# Substitutions in a minibinder against a KfrA domain protein

The target is the KfrA N-terminal DNA-binding domain-containing protein from Diaphorobacter sp. J5-51.

Target sequence: MTGKLEKHTHVDAGIQATLRARMPIEAPRKEKTRLAASLLFFEHGIYPSAKVVLAYTQQGSLTDINRDLHEFWQELRDKARVRLDAPYLPQELQDGFADALGRMWELSVTNARACFEAERLDAQNEVARAQRSQIEAERMAREMSSRLQLLDAEMHQERERREIAEKLLAGC

Starting binder: SIAAEKKFLRDLKKLKPKIEAALKEASDSDDDDDDDREGLRRLLRIIRAAIRVTQRMIKQEEEEERRS

Here is the predicted structure of the unmutated complex.
């Protein structure tokens, strides 16, 4: 299901250089996410999904980044609620903008759910692989234990034969 | 869906010039508050970004359908 290609999200070198120039190395994860999302969305027309943002910031988990992106979209909605008492911005335009941001918000939620589900499936697959490896290792350990028990029995049998022979010689 | 995204893109493309006209009128009329002009610039910036993102998403989804 999930392939190795999802772990190698392509990063544009020009965008990454721009981000590095604007982003302090010591900035908290949340601020790095905000800067990356803003750069990707506003300047490059790239949807800032959690996987893409993590590829650029290389800090945090997808769950952490999804939380930060949720706040990013919330802040955009709040700032975009500028009320203009002006005859040149009719209610239809305000409603259109609110609708546009609402759709971007819904896309953000959908992408977060998809990322979380993909992580769940990857974790389940990793657990399944580990369980199969454990079963095989346990099978091999039981086989080796059986072989050691057989060898130990052979060694005891040989020791008993030697003890019997030694006792017979001493009686003599 | 691709169809829903194409409708959204058309709606955004219709909205953009209305905002541009509103911004031009705010620059030409009355003693406008800088906050009103900044609000319209913010709105326009977001709409432009949304158009680019939606266009790219549609292209990517159409390409994925051709491969399946």
């Amino acid at each position: 299901m999930t392939g190795k290609l999802e772990k190698h999200t392509h990063v544009d070198a020009g965008i990454q250089a721009t981000l590095r120039a604007r982003m302090p190395i010591e900035a908290p994860r949340k601020e790095k996410t905000r800067l990356a999302a803003s750069l990707l969305f506003f300047e490059h027309g790239i949807y800032p999904s959690a996987k893409v943002v993590l590829a650029y910031t290389q800090q945090g988990s997808l769950t952490d980044i999804n939380r930060d992106l949720h706040e990013f979209w919330q802040e955009l909605r709040d700032k975009a609620r500028v009320r203009l008492d002006a005859p040149y911005l009719p209610q239809e335009l305000q409603d259109g903008f609110a609708d546009a941001l609402g759709r971007m918000w819904e896309l953000s939620v959908t992408n977060a759910r998809a990322c979380f589900e993909a992580e769940r499936l990857d974790a389940q697959n990793e657990v399944a692989r580990a369980q199969r490896s454990q079963i095989e290792a346990e099978r091999m350990a039981r086989e080796m234990s059986s072989r050691l028990q057989l060898l130990d029995a052979e060694m005891h049998q040989e020791r008993e034969r030697r003890e019997i022979a030694e006792k017979l010689l001493a009686g003599c | 869906s691709i169809a829903a995204e194409k409708k959204f893109l058309r709606d955004l493309k219709k909205l953009k010039p209305k905002i541009e006209a509103a911004l031009k009128e705010a620059s030409d009329s009355d003693d406008d508050d800088d906050d009103d002009r900044e609000g319209l610039r913010r709105l326009l910036r977001i709409i432009r970004a949304a158009i680019r993102v939606t266009q790219r998403m549609i292209k990517q989804e159409e390409e994925e359908e051709r491969r399946s």

Every structure and outcome here comes from computation, with no affinity measured.

1. Problem: Which way does predicted binding move with Lys18 to Tyr, in the binder's first helix? Solution: Downward. The swap trades a positive charge for an aromatic ring, but neither version has a reliable pose, so contacts cannot explain the drop. The starting binder remains the current lead.

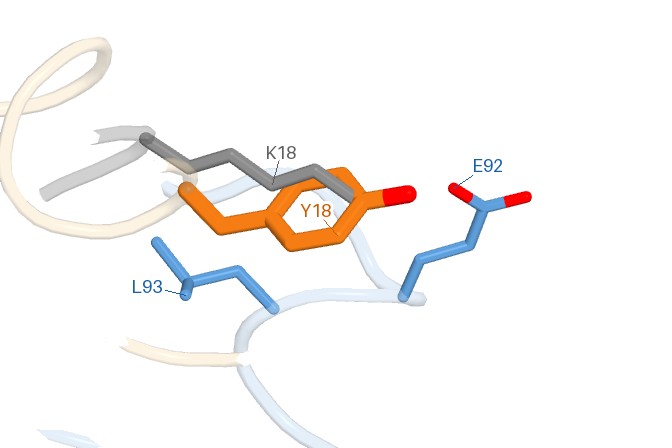
Lys18 to Tyr near target Glu92 and Leu93, with the old side chain gray, the new one orange and target residues blue. The close-ups each come from a single predicted structure, whose polar contacts are dashed; only those that persist from model to model count as bonds in the text.

2. Problem: What is the computed verdict on Ile46 to Leu, in the binder's second helix? Solution: Detrimental. The side chain keeps its size and shifts its branch point. Both poses are too uncertain to show why that matters, and Ile46 stays.

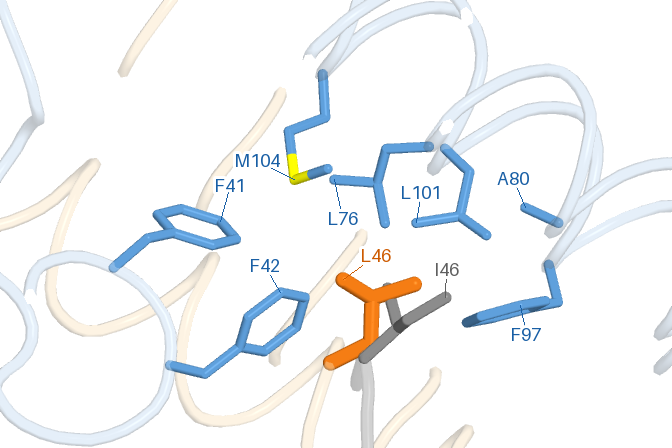
Ile46 to Leu, with target residues including Phe42, Leu76 and Phe97.

3. Problem: Is predicted binding diminished by Arg45 to Trp, in the binder's second helix? Solution: Yes, it is diminished. A flexible, charged side chain becomes a bulky ring system, again with no dependable pose to interpret. Arg45 is kept.

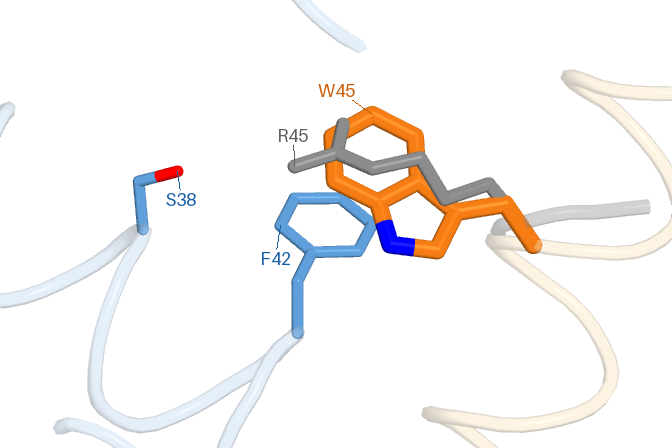
Arg45 to Trp, with target Ser38 and Phe42.

4. Problem: Can Val53 to Tyr, further along that helix, be regarded as beneficial in the model? Solution: No, it is detrimental. The binder's placement is unresolved with either side chain, leaving the cause open. The current lead is unchanged.

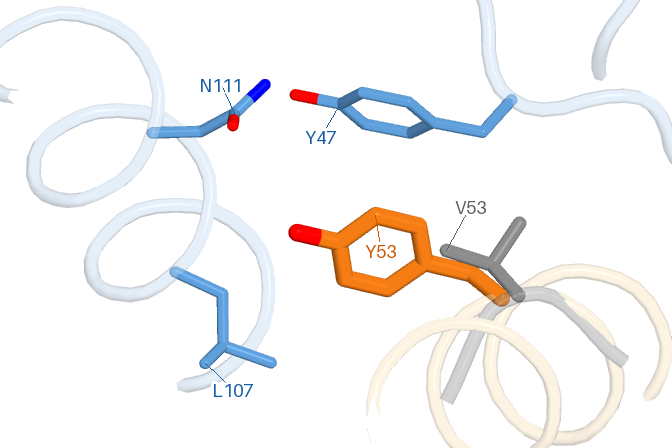
Val53 to Tyr, with the old binder laid onto the new pose and target Tyr47, Leu107 and Asn111 shown.

5. Problem: Where does predicted binding go with Leu43 to Met plus Arg56 to Gln, both in the binder's second helix? Solution: Sharply upward. A credible pose emerges, with Met43 against target Leu84 and Phe97, while Gln56 only grazes target Gly45. Flexible, nonpolar methionine plausibly suits that greasy patch, but the substitutions arrive together, so neither can claim the credit. This variant becomes the current lead.

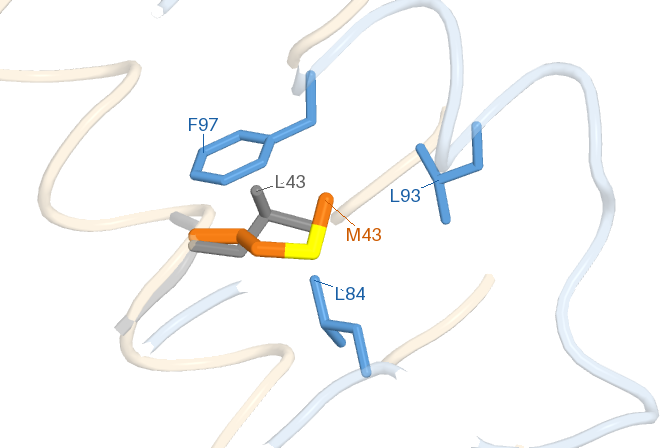
Leu43 to Met, with target Leu84, Leu93 and Phe97.

6. Problem: What is the model's verdict on Lys18 to Met in the binder's first helix? Solution: Beneficial. Lys18 forms a salt bridge with target Glu92, whereas Met18 rests against both Glu92 and Leu93. Binder Leu15 also gains contact with target Phe97, and binder Asp36 meets target Arg83 and hydrogen-bonds to its backbone. Nonpolar packing seems worth more here than the charge pair. Met18 joins the current lead.

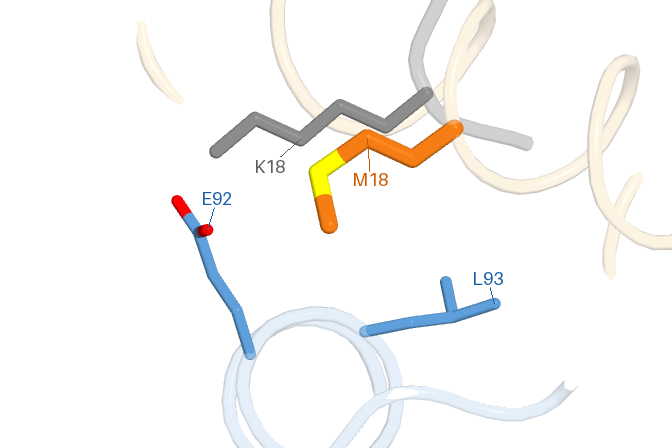
Lys18 to Met, with target Glu92 and Leu93.

7. Problem: Does expected binding diminish with Glu5 to Tyr plus Met18 to Phe, both in the binder's first helix? Solution: Yes, greatly. In the current lead, Glu5 brushes target Arg103 and Met18 lies on target Glu92 and Leu93. The variant has no trustworthy pose. A rigid ring may fit poorly where methionine can bend, but Tyr5 could also be responsible. Neither is kept.

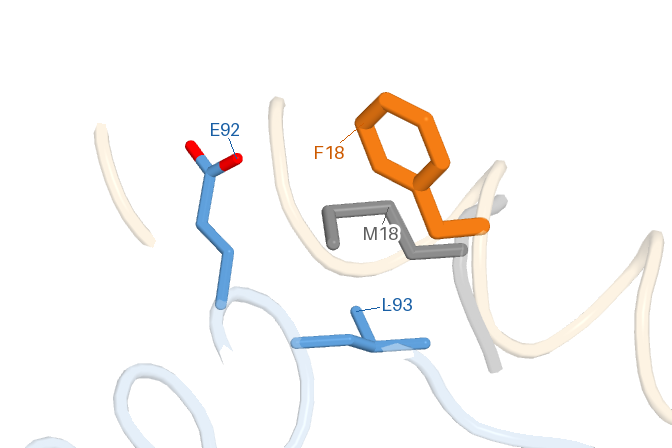
Met18 to Phe, with target Glu92 and Leu93.

8. Problem: Do Met18 to Glu and Arg52 to Ser, one in each binder helix, benefit modelled engagement? Solution: No, the pair is strongly detrimental. Glu18 gives up the packing on target Glu92, which it may repel, and scarcely reaches Leu93. Arg52 hydrogen-bonds to the backbone of target Glu43 and lies along His44 and Gly45, whereas short Ser52 just skims Gly45. Binder Asp36 also loses target Val82 and Arg83. Either substitution could explain the fall, and both are dropped.

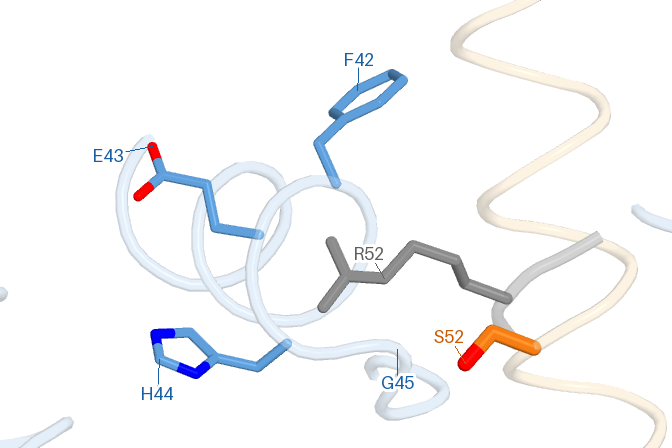
Arg52 to Ser, with target Phe42, Glu43, His44 and Gly45.

9. Problem: Which direction does predicted binding take with Leu15 to Ile in the binder's first helix and Arg45 to Trp in its second? Solution: Steeply downward. Leu15 spans target Leu93, Gly96 and Phe97, but Ile15, branching closer to the backbone, retains only Gly96. Trp45 sits against target Phe42, as arginine does. The lost packing points to position 15, though the tryptophan cannot be cleared. The current lead stands.

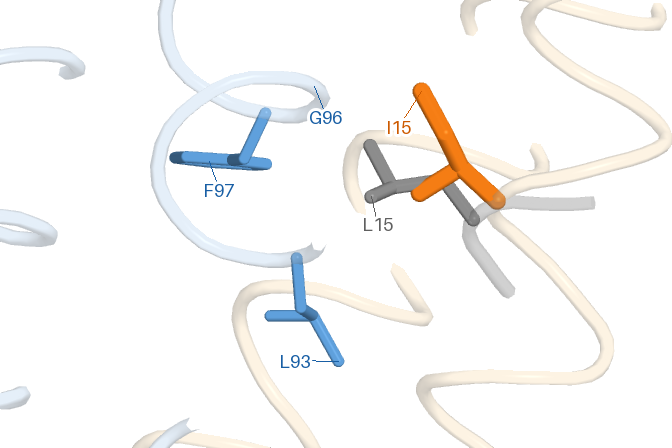
Leu15 to Ile, with target Leu93, Gly96 and Phe97.

10. Problem: What is the computed verdict on binder Arg45 to Lys? Solution: Neutral. Both side chains lean on target Phe42, and binder Gln56 settles closer to target Gly45. Lysine preserves the positive charge and long hydrocarbon stem, which may be all this position needs. The current lead keeps Arg45.

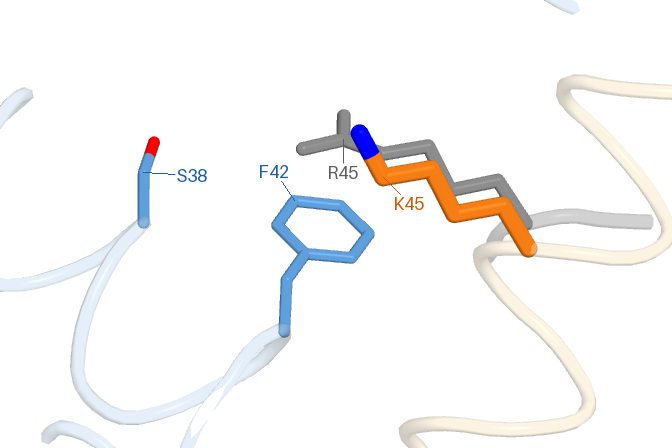
Arg45 to Lys, with target Ser38 and Phe42.

11. Problem: Is predicted binding reduced by Leu15 to Val in the binder's first helix plus Gly39 to Phe in its second? Solution: Yes, severely. The current lead has Leu15 on target Leu93, Gly96 and Phe97, and Gly39 lightly touching target Lys79 through Val82. The variant cannot be placed with confidence. Valine may be too short, phenylalanine too large, or both. Neither is carried forward.

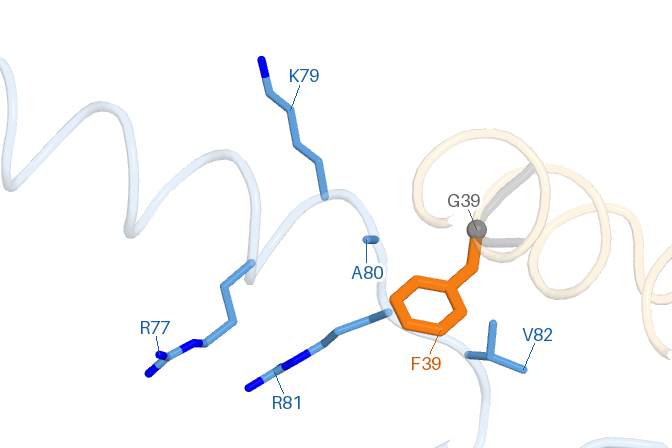
Gly39 to Phe, with the variant laid onto the earlier design's pose and target Arg77 and Lys79 through Val82 shown.

12. Problem: Can binder Gly39 to Phe alone be considered beneficial in the prediction? Solution: No, it is highly detrimental. Where glycine only skirts the target, the ring presses on target Ala80 and Arg83. However, binder Glu25 and Ala26 lose target Tyr88, and binder Asp36 loses target Val82. The added bulk probably displaces the target's loop from the binder. This substitution could account for the previous drop by itself, and Gly39 stays.

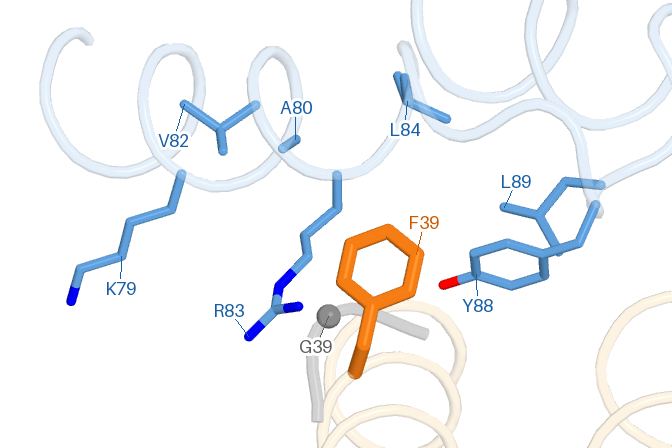
Gly39 to Phe, with target residues including Ala80, Val82, Arg83 and Tyr88.

13. Problem: How does modelled binding move when binder Ile46 to Leu is made in the current lead? Solution: Far downward. Ile46 nestles among target Phe42, Leu76 and Phe97, while the leucine variant loses any dependable pose. Since the two are equally large and similarly hydrophobic, this site appears to select for shape. Ile46 is retained.

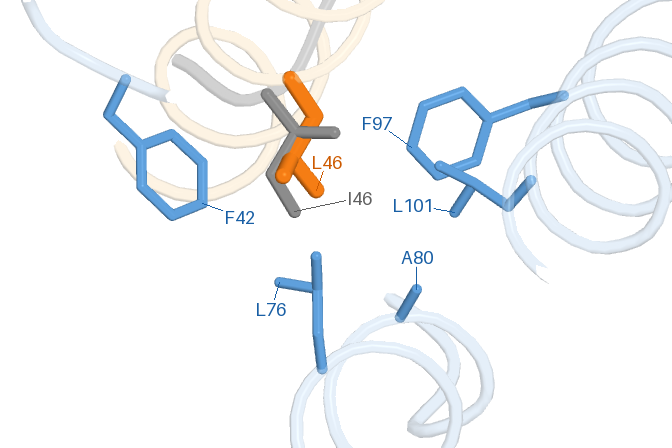
Ile46 to Leu, with target Phe42, Leu76, Ala80, Phe97 and Leu101.

14. Problem: What is the predicted verdict on Ala50 to Ile, in the binder's second helix? Solution: Beneficial. Alanine hardly reaches target Phe41 and Met104, but isoleucine packs against both and adds Ala100, apparently filling a hydrophobic hollow. The gain comes even though binder Phe8 loses target Met104 and binder Asp36 loses target Arg83. Ile50 enters the current lead.

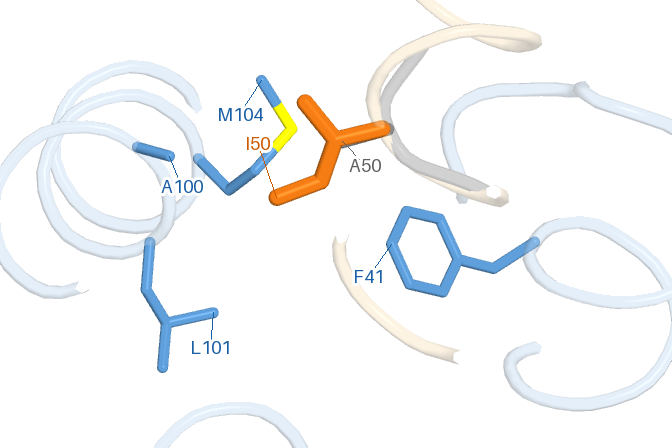
Ala50 to Ile, with target Phe41, Ala100, Leu101 and Met104.

15. Problem: Is computed binding diminished by Leu12 to Ala, in the binder's first helix? Solution: No, it is essentially undiminished. Leu12 has only a glancing contact with target Ala100, and Ala12 has no consistent contact, suggesting a peripheral position. Other contacts shift with little net effect: binder Phe8 regains target Met104, for example, while binder Ile47 loses target Phe97. The current lead keeps Leu12.

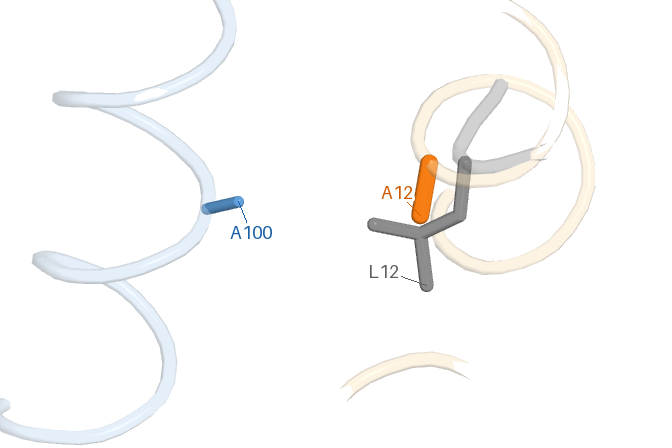
Leu12 to Ala, with target Ala100.

16. Problem: Can binder Ile50 to Phe be regarded as beneficial for predicted engagement? Solution: No, it is very detrimental. The ring keeps isoleucine's partners, target Phe41, Ala100 and Met104, and adds Leu101. Despite some further gains elsewhere, binder Glu25 and Ala26 come away from target Tyr88, and binder Leu40 from target Val82. Phenylalanine may overfill the hollow and shift the binder off these distant contacts. Ile50 stays.

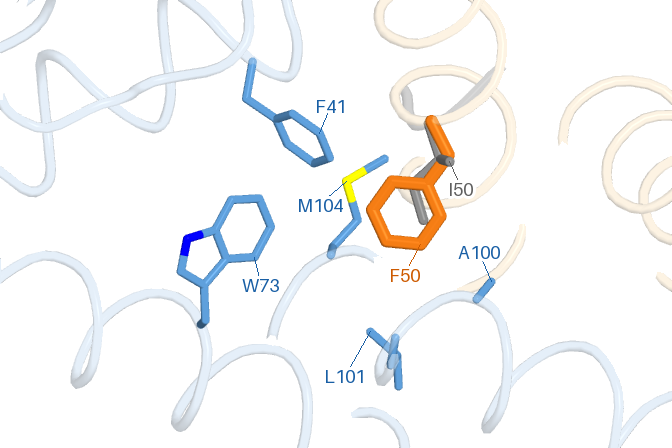
Ile50 to Phe, with target Phe41, Trp73, Ala100, Leu101 and Met104.

The best design is variant 14, which carries Lys18 to Met, Leu43 to Met, Ala50 to Ile and Arg56 to Gln. It has a confidently modelled interface and far better predicted binding than the start.

Final binder: SIAAEKKFLRDLKKLKPMIEAALKEASDSDDDDDDDREGLRRMLRIIRAIIRVTQQMIKQEEEEERRS

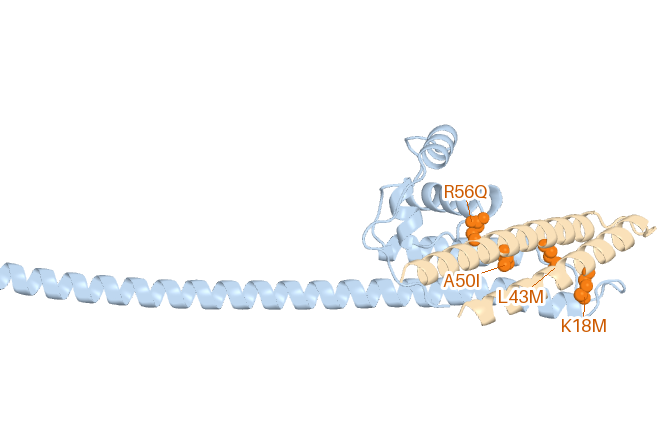
The final complex, with the target pale blue, the binder pale orange and side chains that differ from the start as orange spheres.

So what does this target want? The predictions favor a closely fitted hydrophobic core on the binder's second helix: Met43 against target Ala80, Val82 and Phe97, Ile46 against target Phe42, Leu76 and Phe97, and medium-sized Ile50 against target Phe41, Ala100 and Met104. On the first helix, they favor flexible, nonpolar Met18 over lysine, with neighboring Leu15 also covering target Leu93.

Around that core, the best model has binder Arg42 and Arg52 hydrogen-bonding to the target's backbone, and binder Glu25, Ala26 and Asp36 holding target Tyr88. Binder position 45 accepts arginine or lysine, and position 12 tolerates alanine.

The predictions argue against phenylalanine at binder positions 39 and 50, and against leucine at 46. Replacing Leu15 or Arg52 also looks risky, though the evidence comes only from paired substitutions. Above all, they favor side chains that fill the available space while leaving the contacts with the target's Val82 to Tyr88 loop intact.